A binder for this site on Nuclear receptor 2C2-associated protein faces a mixed chemical problem. The surface is mostly loops, where aromatic rings that favor burial lie beside polar groups that need water or a hydrogen-bonding partner.

Target sequence: MPEAPLICSETASRVSSVLHRDAKQFGKKHMFDGSEETCWSSDQGSSQWVTLEFPQTVQVSRLQLQFQGGFACRLCTLEGCRKGEELVKILDFYPDDVHALQSFPVQGATLDRLRITFARSTDFFGRIVVYHLSVLGEKL

Starting nanobody (VHH): QVQLQESGGGLVQAGGSLRLSCVASGRPIIGFQMVWFRQAPGKERKFVAAIFLGSTLYAESVKGRFTISRDNAKNTVHLQMNSLKPEDTAVYYCHSSEIGRKDSYWGKGTQVTVSS

This is the structural model for those sequences.
């Protein structure tokens, strides 16, 4: 089966924070709207993350992230689990501090819920800015 | 587009003070991250101080001696430098960035020379 986008209108999302609590300007929806002009921005701090909960079990094969340069991170951790279970670490990956879309392979992780933790922000105040987040794989 | 112009550099004796200014034009800087860097001859550019809204951050080597501040009415960021040491000698650069805008901007720098 070819890889396909897994995030859809029924995917529930949460983020660690939103800059100024201004969801209209910097909210999580901007990671999924396909616009190069809008983004999610976290607030200041040392613990930044995104969670996704899919309407059905998926097998994840790839993540794509587009940051703003200067507001990216050096370390991301992907965690996942089945419904009703605790998150378990799947892998670490290491983005570059650039604005270009970056792609990260994942060896066939089966899950209902995932969390991406953004560590070692390249911003002096610990913010993370994401223009685009995609999860690719297969619906099961 | 944002243009940055530093001023206030010069020659000062050790133990003295200088106040640097970075005047921005093009857009108001209230929502920007503003940063001072410095570059000594033959060395890489190094972080000095940053300000974002009410939050500030300082390099350990200048903490307690330098103060970054912002004057939104004049669209200006300042660096008050007290108790200057010869090792503070460098070209000081102002840098700006804004969340949601991919470009960032540098000033041309202002020379600070601290004599012993």
């Amino acid at each position: 089966m070819p890889e396909a986008p897994l995030i859809c209108s029924e995917t529930a999302s949460r983020v660690s924070s939103v800059l100024h609590r201004d969801a209209k300007q910097f909210g999580k929806k901007h990671m999924f709207d396909g616009s190069e002009e809008t983004c999610w921005s976290s607030d200041q701090g040392s613990s930044q993350w995104v969670t996704l909960e899919f309407p059905q079990t998926v097998q994840v094969s790839r993540l794509q992230l587009q940051f703003q340069g200067g507001f990216a991170c050096r370390l991301c951790t992907l965690e996942g689990c089945r419904k009703g279970e605790e998150l378990v670490k799947i892998l670490d990956f290491y983005p570059d501090d650039v604005h270009a879309l970056q792609s990260f392979p994942v060896q066939g992780a089966t899950l209902d819920r995932l969390r991406i933790t953004f560590a070692r922000s390249t911003d002096f105040f610990g913010r993370i800015v994401v223009y685009h987040l995609s999860v690719l794989g297969e619906k099961l | 587009q944002v243009q940055l112009q530093e001023s206030g550099g010069g020659l000062v004796q050790a133990g003295g003070s200088l106040r640097l200014s970075c005047v921005a034009s093009g857009r108001p800087i209230i929502g920007f991250q503003m940063v001072w860097f410095r570059q000594a001859p033959g060395k890489e550019r190094k972080f000095v101080a940053a300000i974002f809204l009410g939050s500030t951050l300082y390099a350990e080597s200048v903490k307690g001696r330098f103060t970054i501040s912002r004057d939104n009415a004049k669209n200006t960021v300042h660096l008050q430098m007290n108790s200057l040491k010869p090792e503070d000698t460098a070209v000081y650069y102002c840098h700006s960035s804004e969340i949601g805008r991919k470009d960032s901007y540098w000033g041309k720098g202002t020379q600070v020379t601290v004599s012993s």

All structures and binding effects described here came from computational prediction, and none was measured in a laboratory. Residues are numbered sequentially along each chain, without an antibody numbering scheme. Each variant was built on and compared with the reference, the best design up to that point.

## Variant 1: A50Y

With A50Y applied in CDR2, predicted binding was greatly reduced. The binder's Ala50 had packed against the target's Phe125, whereas tyrosine gave no reliable model of the complex. The added ring probably lacked room.

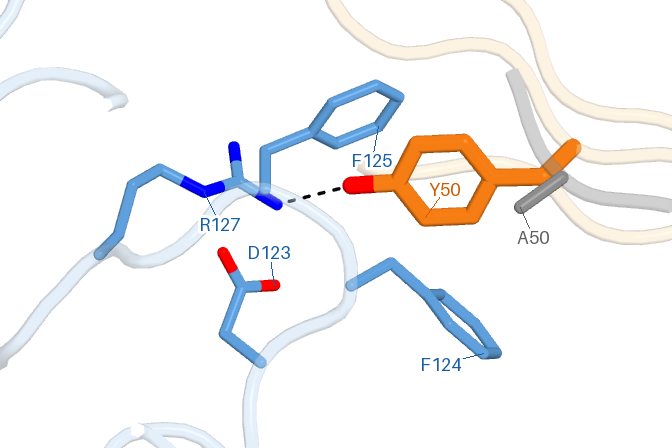
A50Y near target Phe124, Phe125 and Arg127, with the old side chain gray, the new one orange and target residues blue. Dashes in these pictures mark polar contacts in a single prediction; the description keeps to bonds found in a majority of the models.

## Variant 2: I51W and F52L

Judged against the reference, the CDR2 pair I51W and F52L conferred much weaker predicted binding. The binder's Ile51 had only grazed target Phe125, while Phe52 lay against target Leu19, Phe125 and Arg127. No dependable complex emerged, and the effects of the two mutations could not be separated.

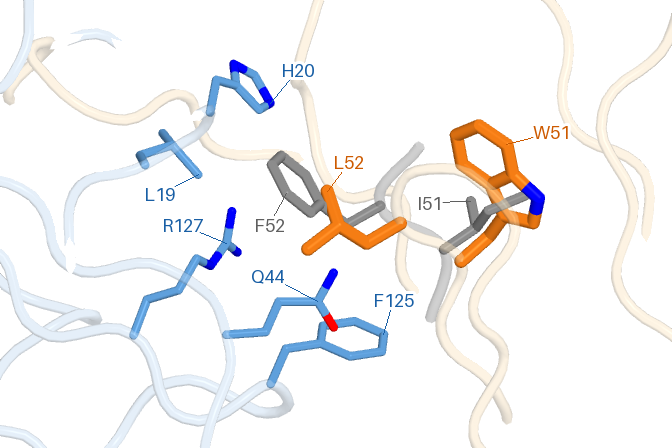
I51W and F52L near target Leu19, Phe125 and Arg127.

## Variant 3: F52L and R101A

After F52L in CDR2 and R101A in CDR3, modelled binding fell. The binder's Leu52 still reached target Phe125 and Arg127 but lost Leu19. Ala101 kept its backbone hydrogen bond to target Gln68. The missing hydrophobic contact was a plausible cause, although the arginine side chain may also have mattered.

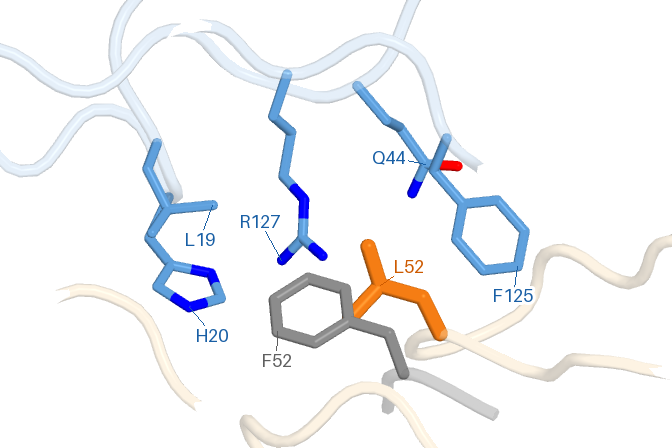
F52L near target Leu19, Phe125 and Arg127.

## Variant 4: G100Y

Our calculations indicated that G100Y in CDR3 strongly disfavored complex formation. The backbone of the binder's Gly100 had hydrogen-bonded to target Gln68 and Tyr131, and the variant could not be placed with confidence. Glycine permits close approach and unusual backbone angles, either of which may have been needed.

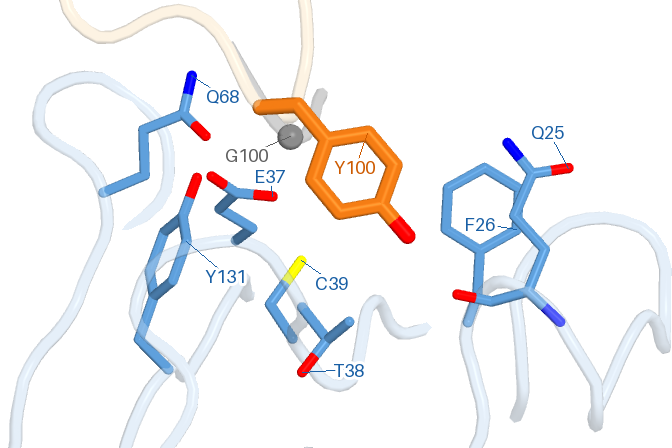
G100Y near target Cys39, Gln68 and Tyr131.

## Variant 5: V35Y

As a result of V35Y in CDR1, predicted affinity decreased. Like valine, the binder's Tyr35 packed against target Phe124. However, nearby binder Gln33 lost its packing on target Phe125 and settled against Phe71 and Arg127, suggesting that the larger ring disturbed its neighbor.

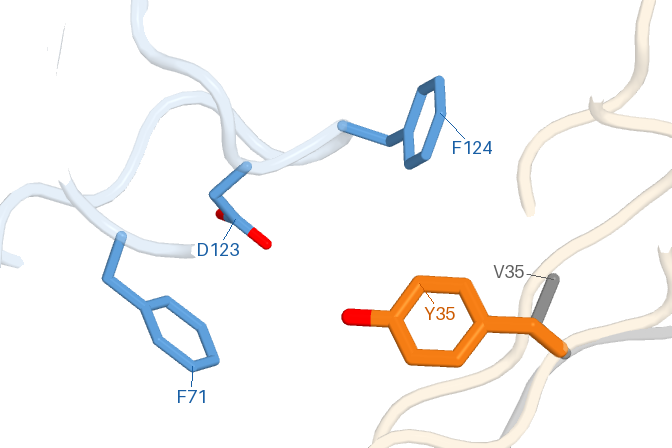
V35Y near target Phe71 and Phe124.

## Variant 6: Q33Y

With Q33Y applied in CDR1, computed binding dropped sharply. The binder's Gln33 had rested on target Phe125 and hydrogen-bonded to Arg127. Tyrosine yielded no trustworthy complex, perhaps because its rigid ring could not fit where the flexible glutamine had.

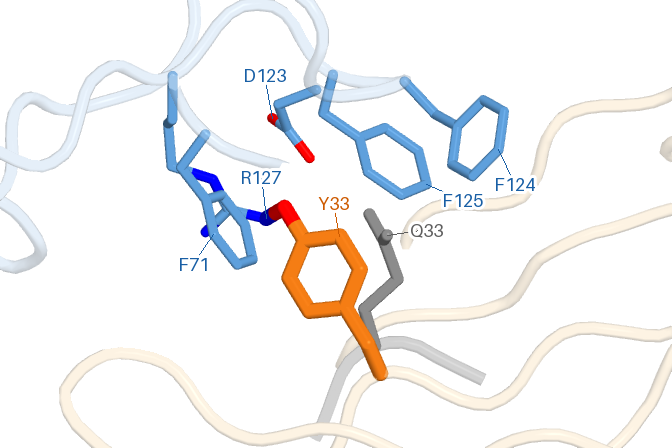
Q33Y near target Phe125 and Arg127.

## Variant 7: L57Y

Against the reference, L57Y in CDR2 conferred essentially no change in predicted binding. The binder's Tyr57 covered target Phe124 and Phe125 as leucine had, and binder Ala50 gained contact with Phe124. The position apparently had room for a ring but gained little from it, so leucine stayed.

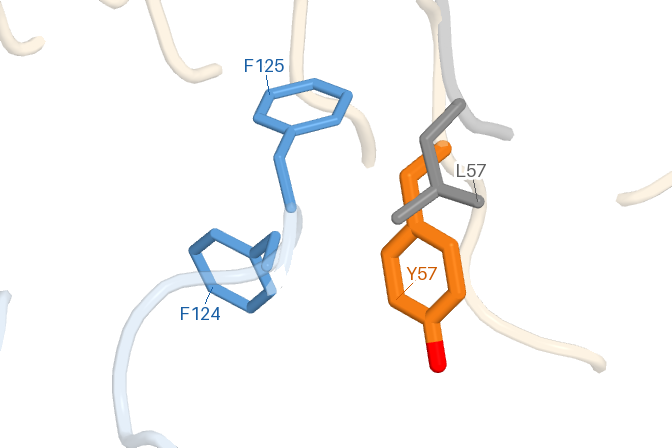
L57Y beside target Phe124 and Phe125.

## Variant 8: A50R

After A50R in CDR2, modelled binding was far weaker. Alanine's contact with target Phe125 gave way to an unreliable complex, with a positive charge now near target Arg127. Since neutral tyrosine had fared similarly, size was the simpler explanation.

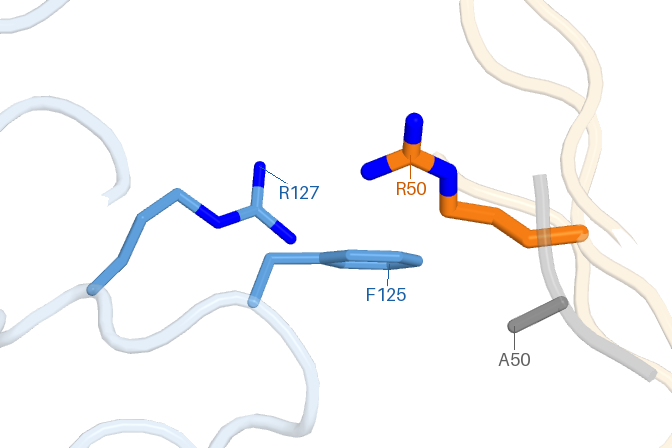
A50R near target Phe125 and Arg127.

## Variant 9: K102P

Our calculations indicated that K102P in CDR3 favored complex formation. The binder's Lys102 had only brushed target Glu36, Gln66 and His99, whereas proline packed against His99. Proline also restricts the backbone and may have steadied the loop. Although binder Leu53 lost its packing on target His20, this variant became the reference.

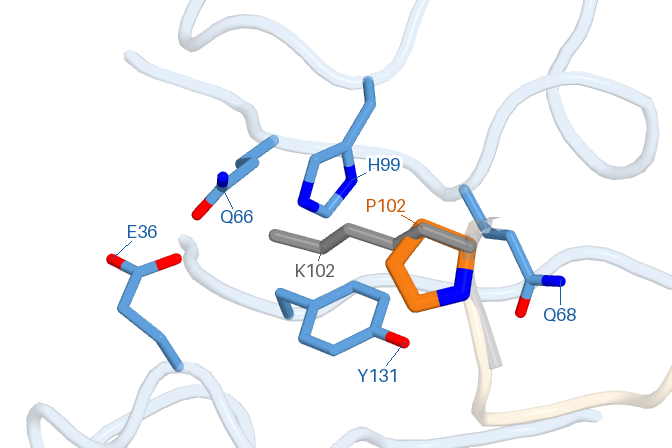
K102P near target Glu36, Gln66 and His99.

## Variant 10: T56S and G100N

As a result of T56S in CDR2 and G100N in CDR3, predicted affinity decreased steeply, leaving no credible complex. The binder's Thr56 had scarcely met target Phe125, while Gly100 had bonded to target Gln68 and Tyr131. The earlier tyrosine result made glycine's loss the likelier cause, though this pair could not establish that.

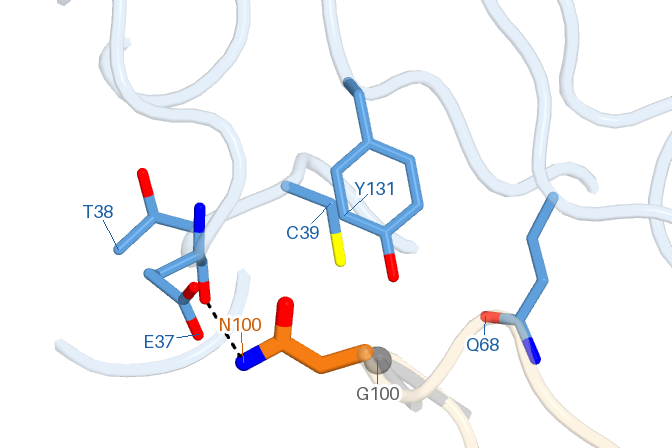
G100N near target Cys39, Gln68 and Tyr131.

## Variant 11: S55A

With S55A applied in CDR2, predicted binding was roughly maintained. The binder's Ala55 kept serine's packing on target Phe125 but lost the hydrogen bond to Gln44. That bond seemed to contribute little, as is common where water competes. The reference kept serine.

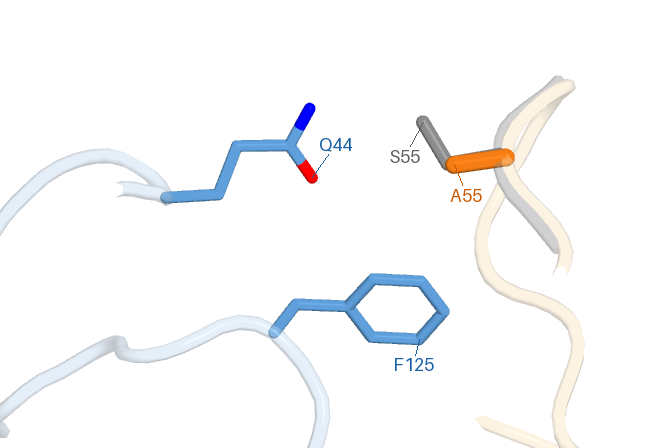
S55A near target Gln44 and Phe125.

## Variant 12: Q33I and I99M

Relative to the reference, Q33I in CDR1 with I99M in CDR3 conferred greatly diminished binding in the model, and the complex became uncertain. Isoleucine could not supply the side-chain hydrogen bond from binder position 33 to target Arg127. The binder's branched Ile99 had nestled among target Leu19, Phe26, Phe71, Arg127 and Val129, where methionine may have fitted poorly. Either mutation could have been responsible.

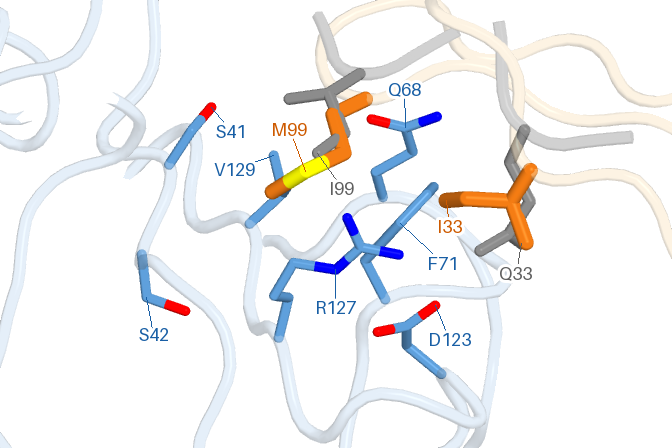
Q33I and I99M near target Phe71, Arg127 and Val129.

## Variant 13: P102N

After P102N in CDR3, predicted binding declined. The binder's Asn102 still packed against target His99, so the contacts did not explain the loss. The result was consistent with a benefit from proline's rigidity.

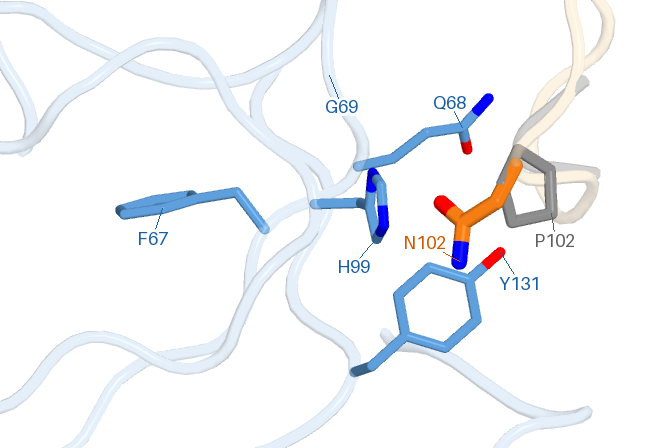
P102N near target Gln68 and His99.

## Variant 14: S55P and P102I

Our calculations indicated that S55P in CDR2 with P102I in CDR3 heavily disfavored complex formation. The binder's Ser55 had engaged target Gln44 and Phe125, and Pro102 had met His99, but the variant had no convincing bound arrangement. Adding a proline to one loop and removing one from another could each have altered the backbone.

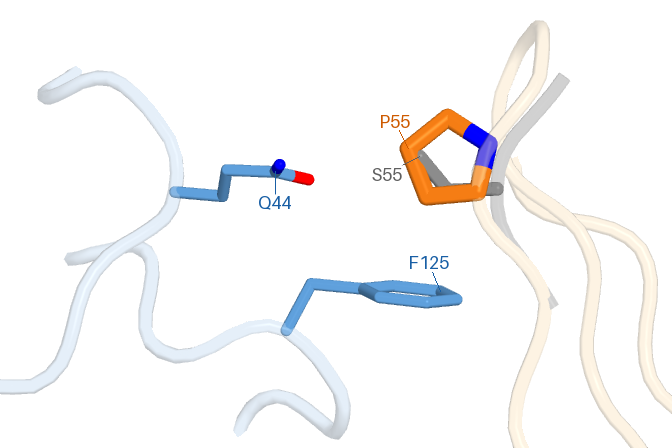
S55P near target Gln44 and Phe125.

## Variant 15: S97L

As a result of S97L in CDR3, computed affinity decreased. The binder's Leu97 packed against target Phe71 just as serine had, leaving the drop unexplained by contacts. An aromatic neighbor was evidently no guarantee that a larger hydrophobic residue would help.

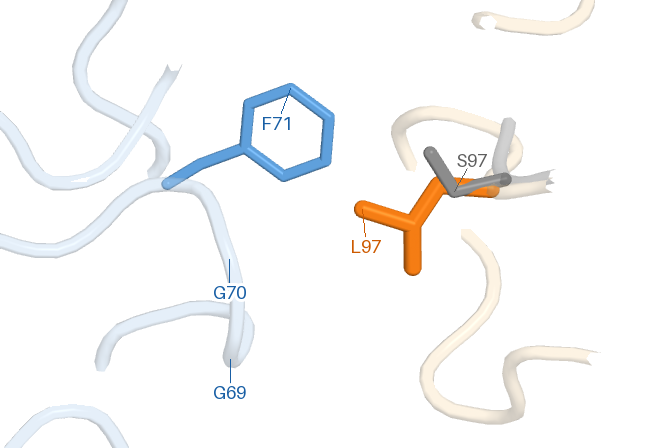
S97L near target Gly70 and Phe71.

## Variant 16: L53E

With L53E applied in CDR2, predicted binding was enhanced. In the reference, the binder's Leu53 hardly reached target His20, whereas glutamate both packed against it and hydrogen-bonded to it. A carboxylate can accept a hydrogen bond from histidine, which probably explained the gain. Binder Ile99 lost contact with target Leu19, but the variant became the reference.

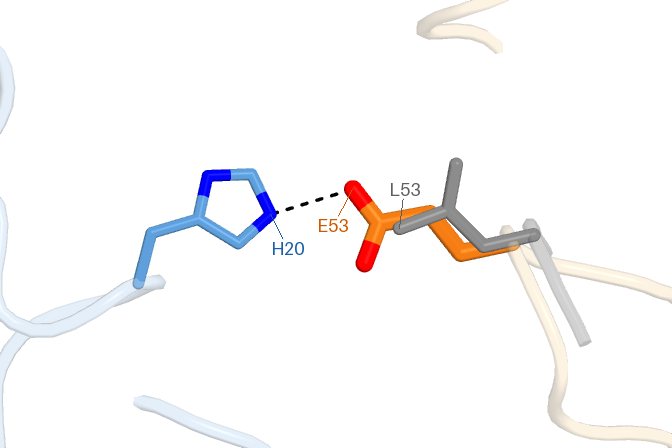
L53E beside target His20.

## Variant 17: F52L and E98D

Judged against the reference, F52L in CDR2 with E98D in CDR3 conferred far poorer predicted binding. The binder's Leu52 kept target Phe125 and Arg127 and gained Gln44, but again lost Leu19. Asp98 retained the backbone hydrogen bond to target Gln68, and binder Ile99 gained target Ser41. Suspicion again fell on F52L, although it was never tested alone.

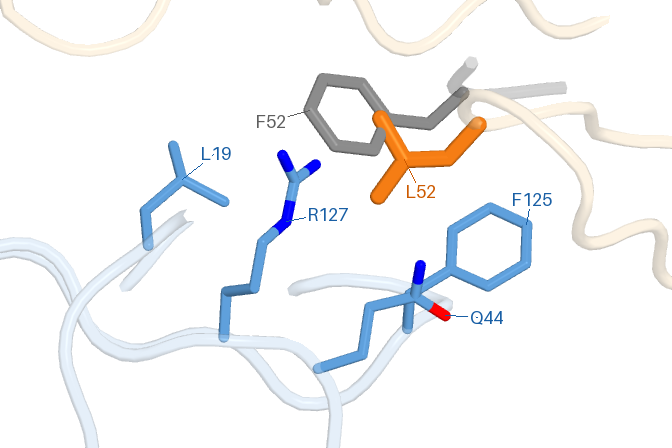
F52L near target Leu19, Gln44, Phe125 and Arg127.

## Variant 18: Q33T and S55D

After Q33T in CDR1 and S55D in CDR2, modelled binding improved, and both were carried forward. The binder's Thr33 preserved the packing on target Phe125 and the hydrogen bond to Arg127 with a shorter side chain. Asp55 kept the bond to target Gln44 but left Phe125, while binder Ile99 gained target Ser41. Threonine's lower flexibility or aspartate's charge may have helped, but neither mutation was isolated.

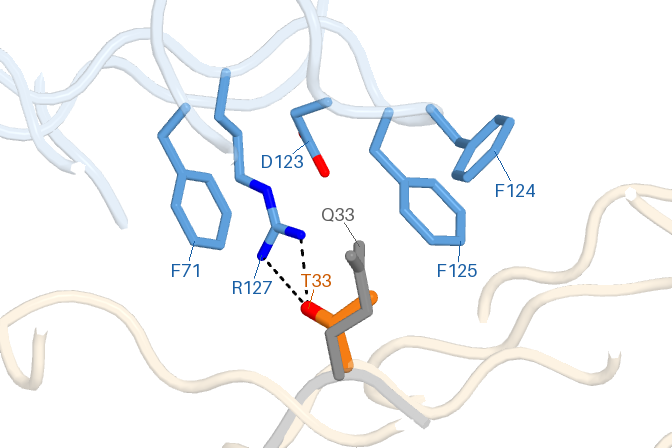
Q33T near target Phe125 and Arg127.

## What the predictions favored

The best design overall combined Q33T, L53E, S55D and K102P. It was predicted to bind far better than the starting nanobody, with a confidently modelled interface.

Final sequence: QVQLQESGGGLVQAGGSLRLSCVASGRPIIGFTMVWFRQAPGKERKFVAAIFEGDTLYAESVKGRFTISRDNAKNTVHLQMNSLKPEDTAVYYCHSSEIGRPDSYWGKGTQVTVSS

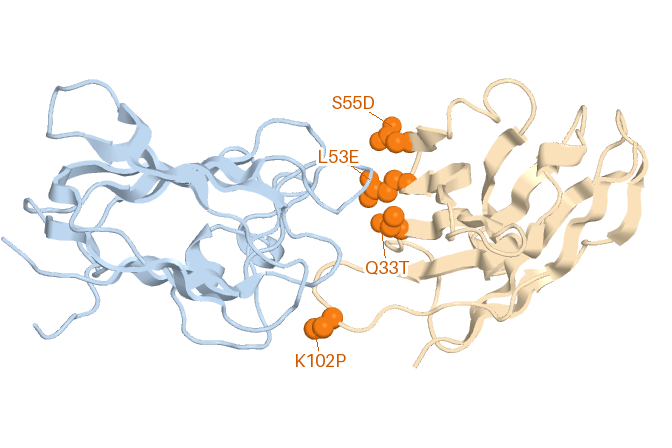
The final complex, with the target pale blue, the binder pale orange and side chains that differ from the start shown as orange spheres.

The predictions favored a snug hydrophobic surface around the target's Phe124 and Phe125, supplied by the binder's Val35, Phe37, Phe47, Ala50, Phe52 and Leu57. Position 57 also accepted tyrosine, while every variant lacking the ring at 52 did worse. In CDR3, the favored arrangement set branched Ile99 against target Phe26, Ser41, Phe71, Arg127 and Val129, and small Ser97 against Phe71. The backbone of binder residues 98, 100 and 101 bonded to target Gln68, with Gly100 also reaching Tyr131.

Around this core, the models favored proline at binder position 102 against target His99 and glutamate at 53 facing His20. As a pair, they also favored compact, polar Thr33 for target Arg127 and Asp55 for Gln44. They argued against bulky side chains at binder positions 33, 35, 50 and 97, and against replacing Gly100 or Pro102.